Mutating an antibody Fv against a bacterial DUF7768 domain-containing protein

Target sequence: MTNKEYRPLVYICSKYRGDIKTNVENARKYCRFAIENMTIPIAPHLLYPQFMNDDDPNERYLAVHTINYVLLGKCRVLWVFGKEFSDGMQREIDIAKRRKMKIRYFSEEKEEQA

Starting Fv: VH: QVQLQQSGPRLVRPSQTLSLTCAISGDSVSAEYISWSWIRQSPSRGLEWLGRTKYKGSWKDDYAVSVKSRITVNPDTSRNQFTLQLNSVTPEDTALYYCARAESVLFESGDEFDYWGQGTLVTVSS VL: QSALTQPASVSGSPGQSITISCTGTSSNPAFGYDMSWYQQHPDKAPKVLLYEVSKRHSGVSSRFSGSKSGNTASLTISGLQAEDQADYHCSSYIGSTNYVFGGGTKLTVL

Predicted starting complex, target first:
């Protein structure tokens, strides 16, 4: 692996709500997969819940309308994992489509879909 | 399917403690980022949120200012339920009491109460 | 405490559209972001219709829609039907520890 080689930023879009423990573990595996595929993964749902207050509607608004939006705009590609999309995942997909970003879809087993 | 089943006495004397129980099926009271609330309804006050408990690394409780000095909401993980305890009741505490569930997760939909118990009419009277 | 103001009653005829308003005191967009609407038939628990101002909960008819302008959220019911006769409550999360409900609106279908 060359440390000087350019690696694009990719936004990791995967389920968080519901079984949060399982979804976090899966998201970590997707980030590892992204590293193995010569990218730099950005997974906001692995980071921001550790220090933001999801009980505060102002902080949730910031997460959706500023942090999520800005970070998605800094990434080259959206990588979507799984078959069923939560409201948050669908919002990220819709933003990426509006921006005409490249979107790649993967199964939960990390196999790319058509 | 999440279901909330309420139980508790329907008549309480003034100055005593109102206690109600909400049993949960289809979900866990300790599910992360899920809050378990008590809400009451009366003709004069409408719907009124009283307080909640939720597990997020530890148990966190939040109470409405109007009842904060008298209320406790307690989870019971072994029975998968949560309780309301409202101390020193007066006739103004006469209301239809509901338990309700909400989910609050960063980057997702907000705090709507998506499941409600059946309601328990509690009368505070001598 | 911050109040959400609703009209006490509205009425409409079958097939009409009606709008129920809910006005708060906060101009903070985040509070408006979490506006929800509940329908309550007599002797029943409230049932969520809309969340995040305008998103329909699962199984809710597209006849129900929501919008917000400034500090006022609106629930619109198009194609009014007899079973729409109920109480309607708005709600908002307006701080770290407060959920608030409007006073409720009784909808009568004439």
């Amino acid at each position: 692996m060359t440390n000087k080689e350019y690696r694009p930023l990719v936004y990791i879009c995967s389920k968080y709500r519901g079984d949060i423990k399982t979804n976090v573990e899966n998201a970590r595996k997707y980030c590892r997969f992204a590293i193995e595929n010569m990218t730099i993964p950005i997974a906001p749902h692995l980071l921001y819940p550790q220090f933001m207050n999801d009980d505060d509607p102002n902080e949730r608004y910031l997460a959706v309308h500023t942090i999520n939006y800005v970070l998605l705009g800094k990434c080259r590609v959206l990588w979507v994992f799984g078959k069923e999309f939560s409201d948050g995942m669908q919002r990220e997909i819709d933003i990426a489509k509006r921006r005409k970003m490249k979107i790649r879809y993967f199964s939960e087993e990390k196999e790319e879909q058509a | 399917q999440v279901q909330l089943q309420q139980s508790g006495p329907r008549l309480v004397r003034p100055s005593q403690t109102l206690s109600l129980t909400c049993a949960i099926s289809g979900d866990s009271v300790s599910a992360e980022y899920i809050s378990w609330s008590w809400i009451r309804q009366s003709p004069s006050r409408g719907l009124e949120w009283l307080g909640r408990t939720k597990y997020k690394g530890s148990w966190k409780d939040d109470y409405a200012v109007s009842v904060k000095s008298r209320i406790t909401v307690n989870p019971d993980t072994s029975r998968n339920q949560f309780t309301l305890q409202l101390n020193s009741v007066t006739p103004e505490d006469t209301a239809l009491y509901y338990c309700a569930r909400a989910e609050s997760v960063l980057f997702e939909s907000g705090d709507e109460f998506d499941y409600w118990g059946q309601g328990t009419l509690v009368t505070v009277s001598s | 405490q911050s109040a959400l103001t609703q009209p006490a009653s509205v009425s409409g005829s079958p097939g009409q559209s009606i709008t129920i308003s809910c006005t708060g005191t906060s101009s903070n967009p985040a509070f408006g972001y979490d506006m929800s609407w509940y329908q309550q038939h007599p002797d029943k628990a409230p049932k969520v219709l809309l969340y995040e101002v305008s998103k329909r909960h699962s199984g809710v008819s597209s006849r129900f829609s929501g919008s917000k302008s400034g500090n006022t959220a609106s629930l619109t019911i198009s194609g009014l039907q007899a079973e729409d006769q109920a109480d309607y409550h708005c709600s908002s999360y307006i701080g770290s520890t407060n959920y608030v409900f409007g006073g409720g609106t009784k909808l009568t279908v004439l």

The site combines a helical surface, including Tyr48, Pro49, Arg60, Tyr61, Val64 and Asp87, with loops carrying Tyr16, Arg17, Asp54 and Asp55. Target residues have no prefix, while H: and L: mark the binder's heavy and light chains, each numbered sequentially. All structures and binding outcomes here are computed predictions rather than measurements.

1. Problem: The starting Fv, the initial working design, has no reliable pose, so its contacts are unknown. What happens when H:E108Q removes a negative charge from CDR-H3? Solution: The candidate ranks worse. Its placement is also uncertain, so contacts cannot explain why.

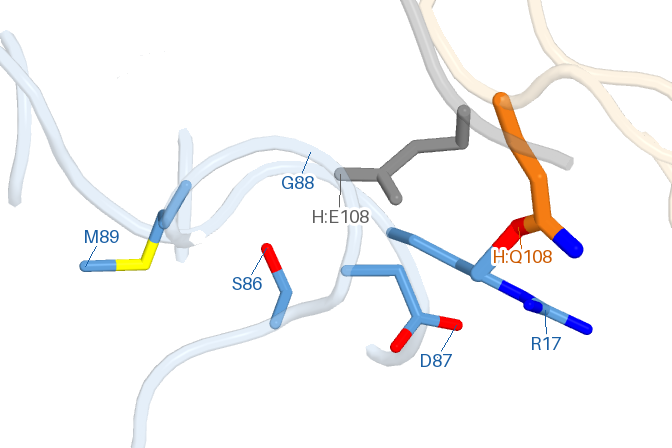
H:E108Q near target Arg17 and Asp87, with the old side chain gray, the new one orange and target residues blue. Each close-up shows one of several predicted models, with close polar atoms joined by dashes; some don't hold up in repeat predictions, and the text doesn't count them.

2. Problem: H:L106P puts proline in place of a CDR-H3 leucine whose partners are unknown. How does it fare? Solution: Predicted binding is weaker, again without a dependable pose. Proline may restrict the loop or remove useful hydrophobic bulk.

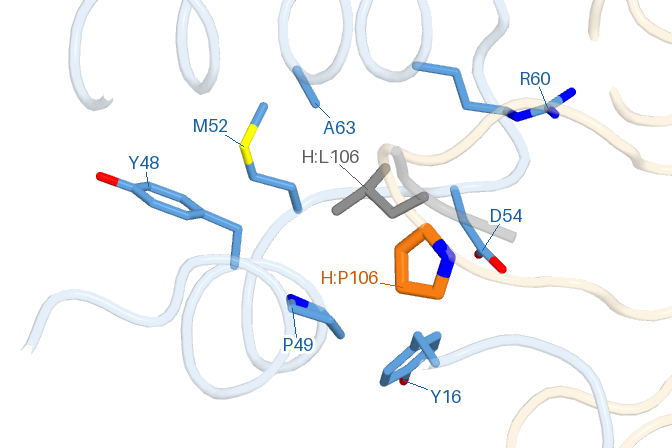
H:L106P with target Tyr48, Pro49 and Met52.

3. Problem: What if H:L106R gives the same position a long, positive side chain? Solution: This is predicted to weaken binding. No clear pose emerges, but the position may prefer a nonpolar residue.

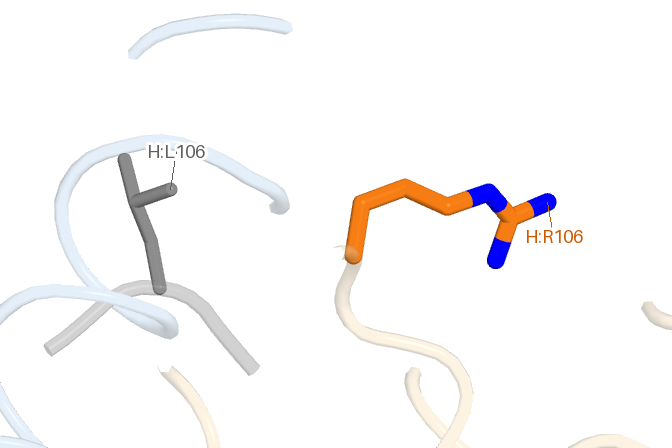
H:L106R, with the old binder laid onto the new pose and no target residue near enough to draw.

4. Problem: H:V105L lengthens the neighboring valine, which also has no assignable contacts. What does the extra carbon do? Solution: The candidate ranks better and becomes the working design. The Fv now takes a defined pose, with H:Leu105 against Tyr16 and Arg17. The longer side chain probably reaches this target loop more easily.

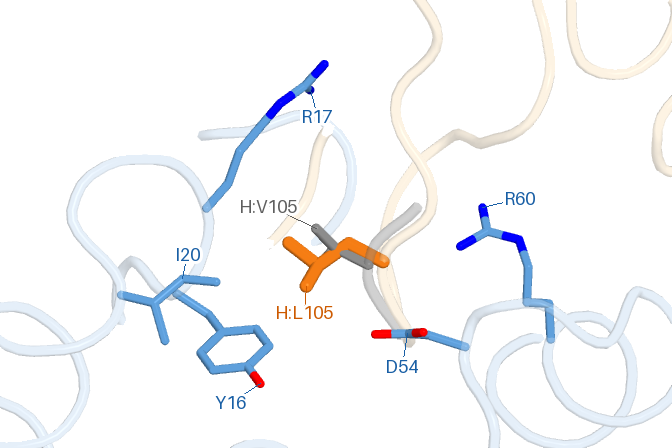
H:V105L with target Tyr16, Arg17 and Ile20.

5. Problem: In CDR-H3, H:Ser109 hydrogen-bonds to Asp87. What follows from H:S109D? Solution: The modelled interaction gets far weaker, and the pose becomes uncertain. A likely cause is repulsion between the new carboxylate and Asp87.

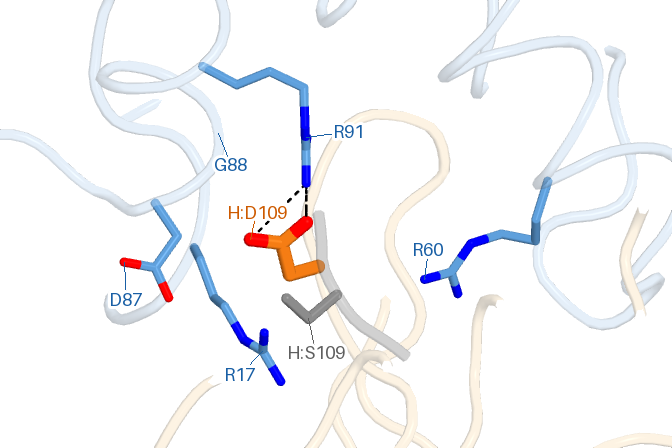
H:S109D with target Arg60, Asp87 and Arg91.

6. Problem: H:S109L replaces that same partner of Asp87, while L:S96P changes a CDR-L3 serine with no consistent contact. How does the pair compare? Solution: It is predicted to strengthen binding, and both mutations are kept. H:Leu109 lies against Arg60, Tyr61 and Val64, and L:Pro96 against Asp55. H:Lys60 gains a salt bridge to Asp55, while CDR-H3 gives up hydrogen bonds to Ser86, Asp87 and Arg91. The added packing may outweigh those losses, though neither mutation can be credited alone.

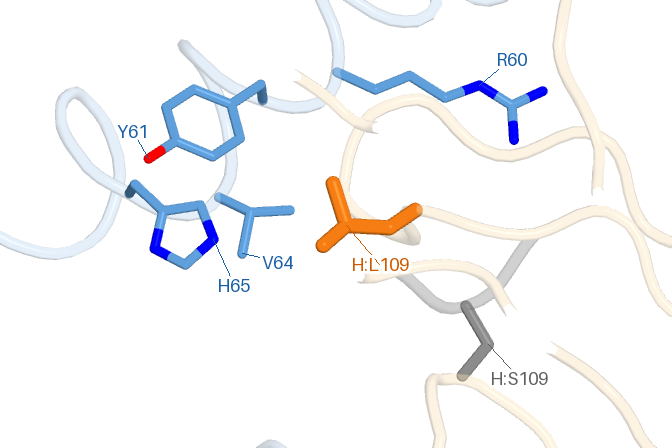
H:S109L with target Arg60, Tyr61 and Val64, the old binder laid onto the new pose.

7. Problem: L:Met35 in CDR-L1 makes no lasting contact with the target. Does L:M35L matter? Solution: It ranks worse. The leucine has no stable partner either, but H:Tyr33 loses Pro49, and H:Glu103 loses Gly18 and Ile20. The methionine may help position the binding loops indirectly.

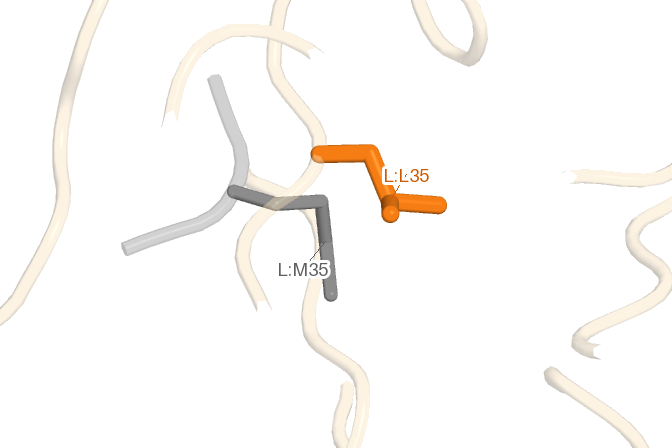
L:M35L, with no target residue close enough to show.

8. Problem: H:Tyr33 in CDR-H1 rests on Ile20 and Pro49, and framework L:Tyr51 on Arg17. What do H:Y33R and L:Y51R do together? Solution: Predicted binding is much weaker, with no trustworthy pose. Lost aromatic packing or positive charge beside Arg17 could be responsible.

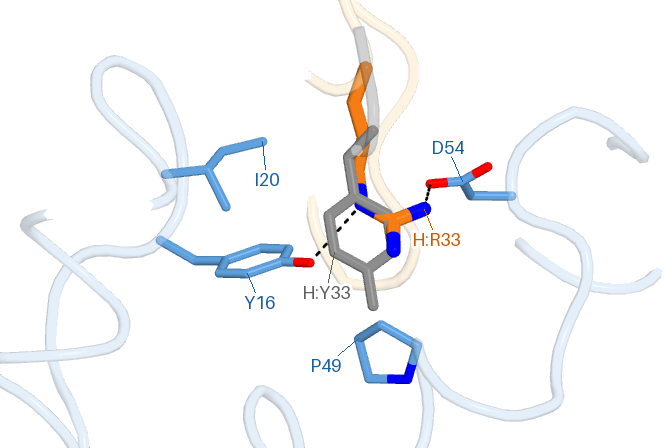
H:Y33R with target Tyr16, Ile20 and Pro49.

9. Problem: L:Asn28 in CDR-L1 grazes Pro57 and Asn58. What is the effect of making it acidic with L:N28D? Solution: Predicted binding is about the same, and the working design stays. The aspartate holds no regular contact, while H:Ile34 picks up Ile20. Position L:28 seems peripheral.

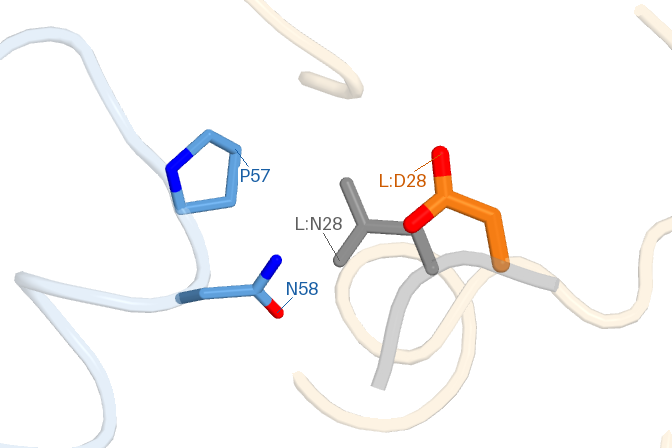
L:N28D with target Pro57 and Asn58.

10. Problem: Next door, L:Pro29 sits against Asn58. How does the bulkier L:P29Y perform? Solution: It ranks about level with the working design and is not kept. The tyrosine finds no steady partner and H:Leu109 loses Tyr61, suggesting some tolerance for changes around this helix.

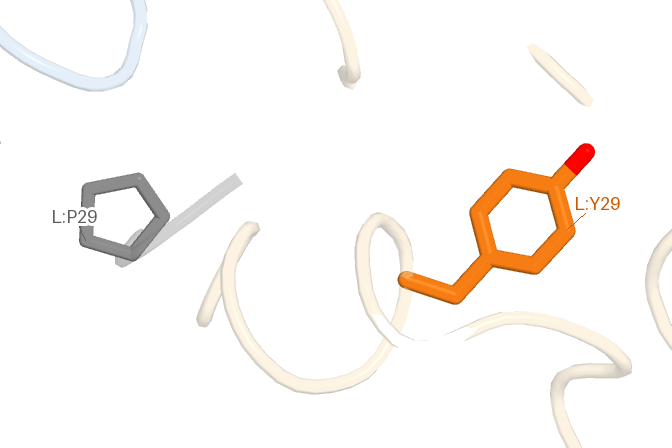
L:P29Y, with the old binder overlaid on the new pose and no target residue in drawing range.

11. Problem: H:Leu105 contacts Tyr16, Arg17 and Ile20 and has a backbone hydrogen bond to Arg60, while H:Leu109 covers Arg60, Tyr61 and Val64. What if H:L105V and H:L109S restore the starting residues? Solution: The modelled interaction gets weaker. Valine keeps Tyr16 and Arg17 but misses Ile20 and Arg60, and serine bonds to Asp87 and Arg91. The leucines' joint packing appears worth more than these polar contacts, even with L:Pro96 present.

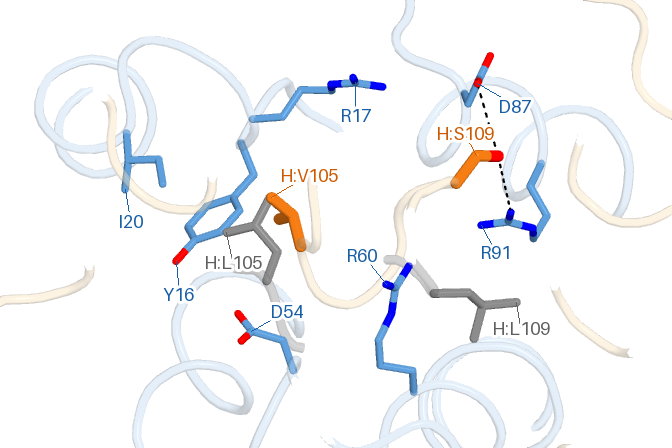
H:L105V and H:L109S with target Tyr16, Arg17, Ile20, Asp87 and Arg91.

12. Problem: H:Gly110 in CDR-H3 brushes Arg60, and L:Gly95 in CDR-L3 skims Asp55 and Pro57. What comes of adding side chains through H:G110K and L:G95A? Solution: The pair is predicted to diminish binding. Alanine keeps the same faint contacts. Lysine makes a backbone hydrogen bond to Arg60 but brings its charge close to Arg17. Repulsion or lost glycine flexibility may be the cost.

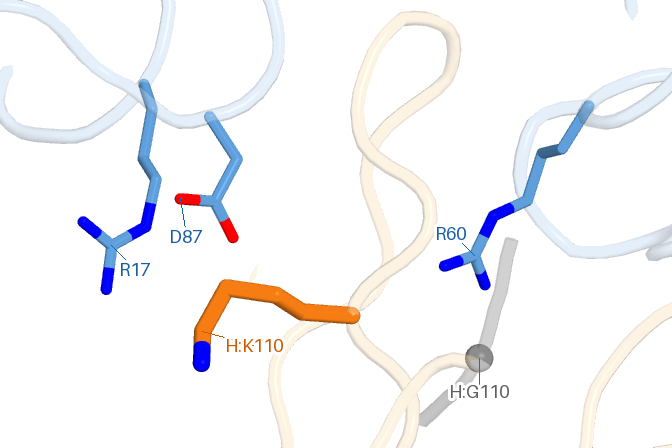
H:G110K with target Arg17, Arg60 and Asp87, the old binder superposed on the new pose.

13. Problem: H:Arg101 in CDR-H3 only just reaches Gly18. What does shortening it with H:R101S do? Solution: The candidate ranks far worse. Serine has no persistent contact, H:Glu103 loses Gly18 and Ile20, and H:Tyr33 loses Pro49. The arginine's own contact hardly explains so large a drop, so it may support the loop's shape.

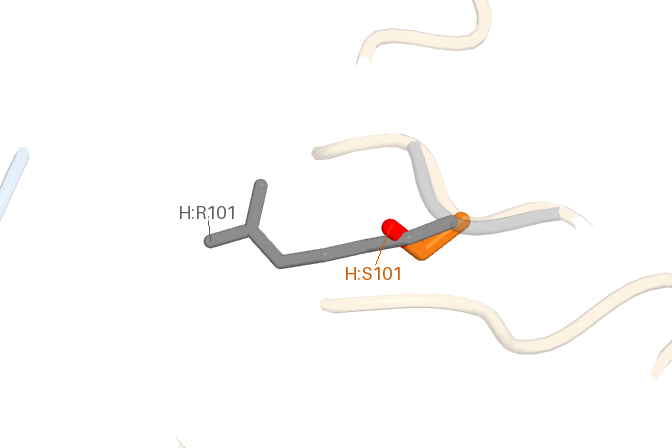
H:R101S, with the old binder placed on the new pose and no target residue near enough to show.

14. Problem: H:Y33G removes the ring lying on Ile20 and Pro49, and L:T97S trims a CDR-L3 residue without a stable partner. What is the result? Solution: Predicted binding is weaker. Glycine scarcely reaches Ile20, which H:Glu103 and H:Leu105 lose although H:Glu32 gains it, and the serine stays unengaged. The missing ring is the likelier cause, but it is not tested alone.

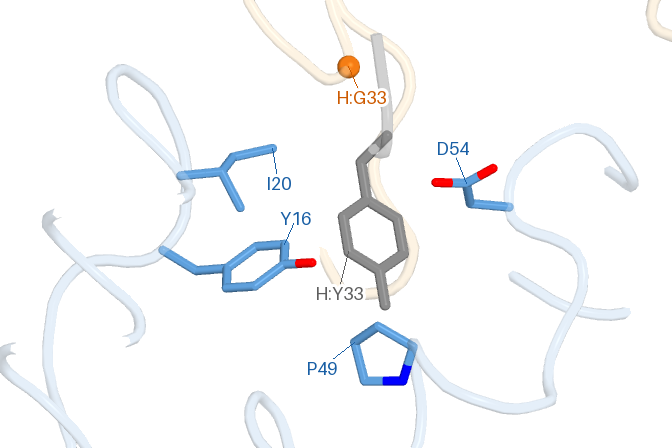
H:Y33G with target Ile20, Pro49 and Asp54.

15. Problem: H:Leu106 sits among Tyr48, Pro49, Met52, Asp54 and Ala63. How does the smaller, still hydrophobic H:L106V compare? Solution: It is predicted to weaken binding greatly, and the Fv can no longer be placed reliably. Short, beta-branched valine probably fills this pocket poorly. With candidates 2 and 3, this suggests a preference for leucine's shape as well as its hydrophobicity.

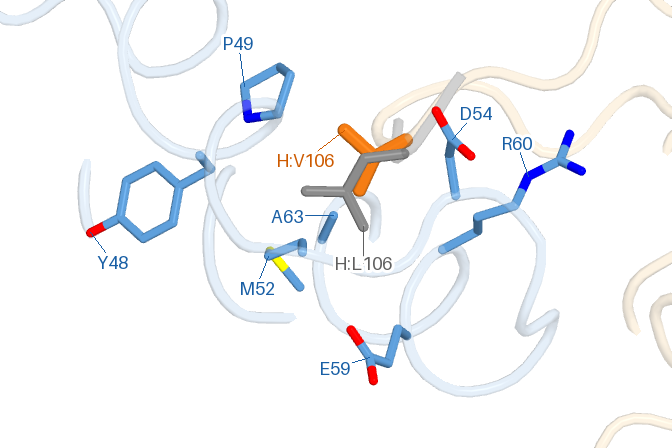
H:L106V with target Tyr48, Pro49, Met52 and Ala63.

16. Problem: H:Glu108 now forms a salt bridge with Arg17 and a backbone hydrogen bond to Arg60. What does H:E108Q do in this setting? Solution: It is predicted to boost binding substantially and joins the working design. Glutamine hydrogen-bonds to Arg17 and lies along it, while L:Tyr51 leaves that arginine. The amide may keep a polar link without repelling Asp87, which the glutamate approaches in candidates 7 and 13. Since the same mutation ranks worse in candidate 1, its benefit seems to depend on the pose established since then.

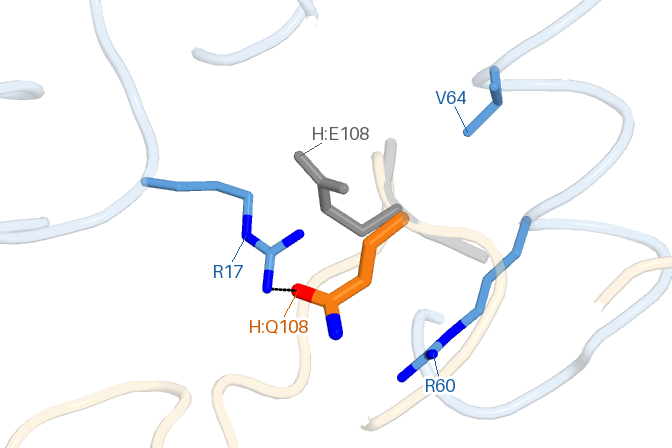
H:E108Q with target Arg17, Arg60 and Val64.

17. Problem: H:Leu106 occupies the pocket around Tyr48 and Met52, while L:Tyr33 in CDR-L1 contacts Pro57 and Tyr61 and hydrogen-bonds to Asn58. How do H:L106R and L:Y33K fare? Solution: The modelled interaction gets far weaker, leaving no credible pose. Charge in a largely nonpolar pocket is a plausible cause, consistent with candidate 3, though losing the tyrosine may contribute.

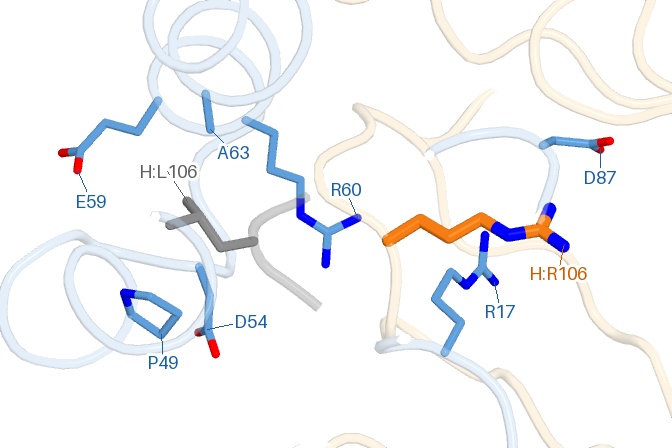
H:L106R with target Pro49, Asp54 and Arg60, the candidate laid onto the earlier design's pose.

The best design is candidate 16, carrying H:V105L, H:E108Q, H:S109L and L:S96P. It ranks far better than the start and has a confidently predicted interface.

Final Fv: VH: QVQLQQSGPRLVRPSQTLSLTCAISGDSVSAEYISWSWIRQSPSRGLEWLGRTKYKGSWKDDYAVSVKSRITVNPDTSRNQFTLQLNSVTPEDTALYYCARAESLLFQLGDEFDYWGQGTLVTVSS VL: QSALTQPASVSGSPGQSITISCTGTSSNPAFGYDMSWYQQHPDKAPKVLLYEVSKRHSGVSSRFSGSKSGNTASLTISGLQAEDQADYHCSSYIGPTNYVFGGGTKLTVL

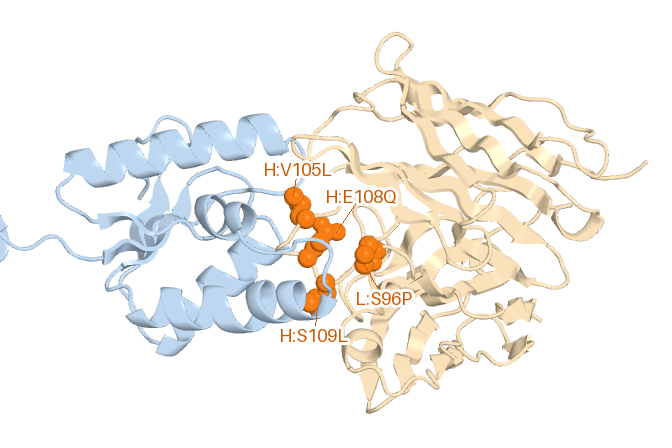
The final complex, with the target pale blue, the binder pale orange and side chains that differ from the start as orange spheres.

Against this target, the predictions favor a hydrophobic CDR-H3 tip: H:Leu105 on Tyr16, Arg17 and Ile20, H:Leu106 in the pocket around Tyr48 and Met52, and H:Leu109 on Tyr61 and Val64. H:Phe107, never mutated, lies against Pro44, His45 and Tyr48. In this setting, neutral glutamine is preferred at H:108, beside Arg17.

Around the tip, the model places aromatic side chains, with H:Tyr33 on Ile20 and both L:Tyr33 and L:Tyr93 on Pro57. It also pairs charges, though these are not tested directly: H:Glu103 and H:Glu112 meet Arg17, H:Asp111 meets Arg60, and the basic residues of CDR-H2 meet Asp54 and Asp55.

The predictions disfavor proline, valine or arginine at H:106, aspartate at H:109, and the paired mutations that remove interface tyrosines or put lysine beside Arg17. They also favor keeping H:Arg101 and L:Met35, despite their minimal contact with the target.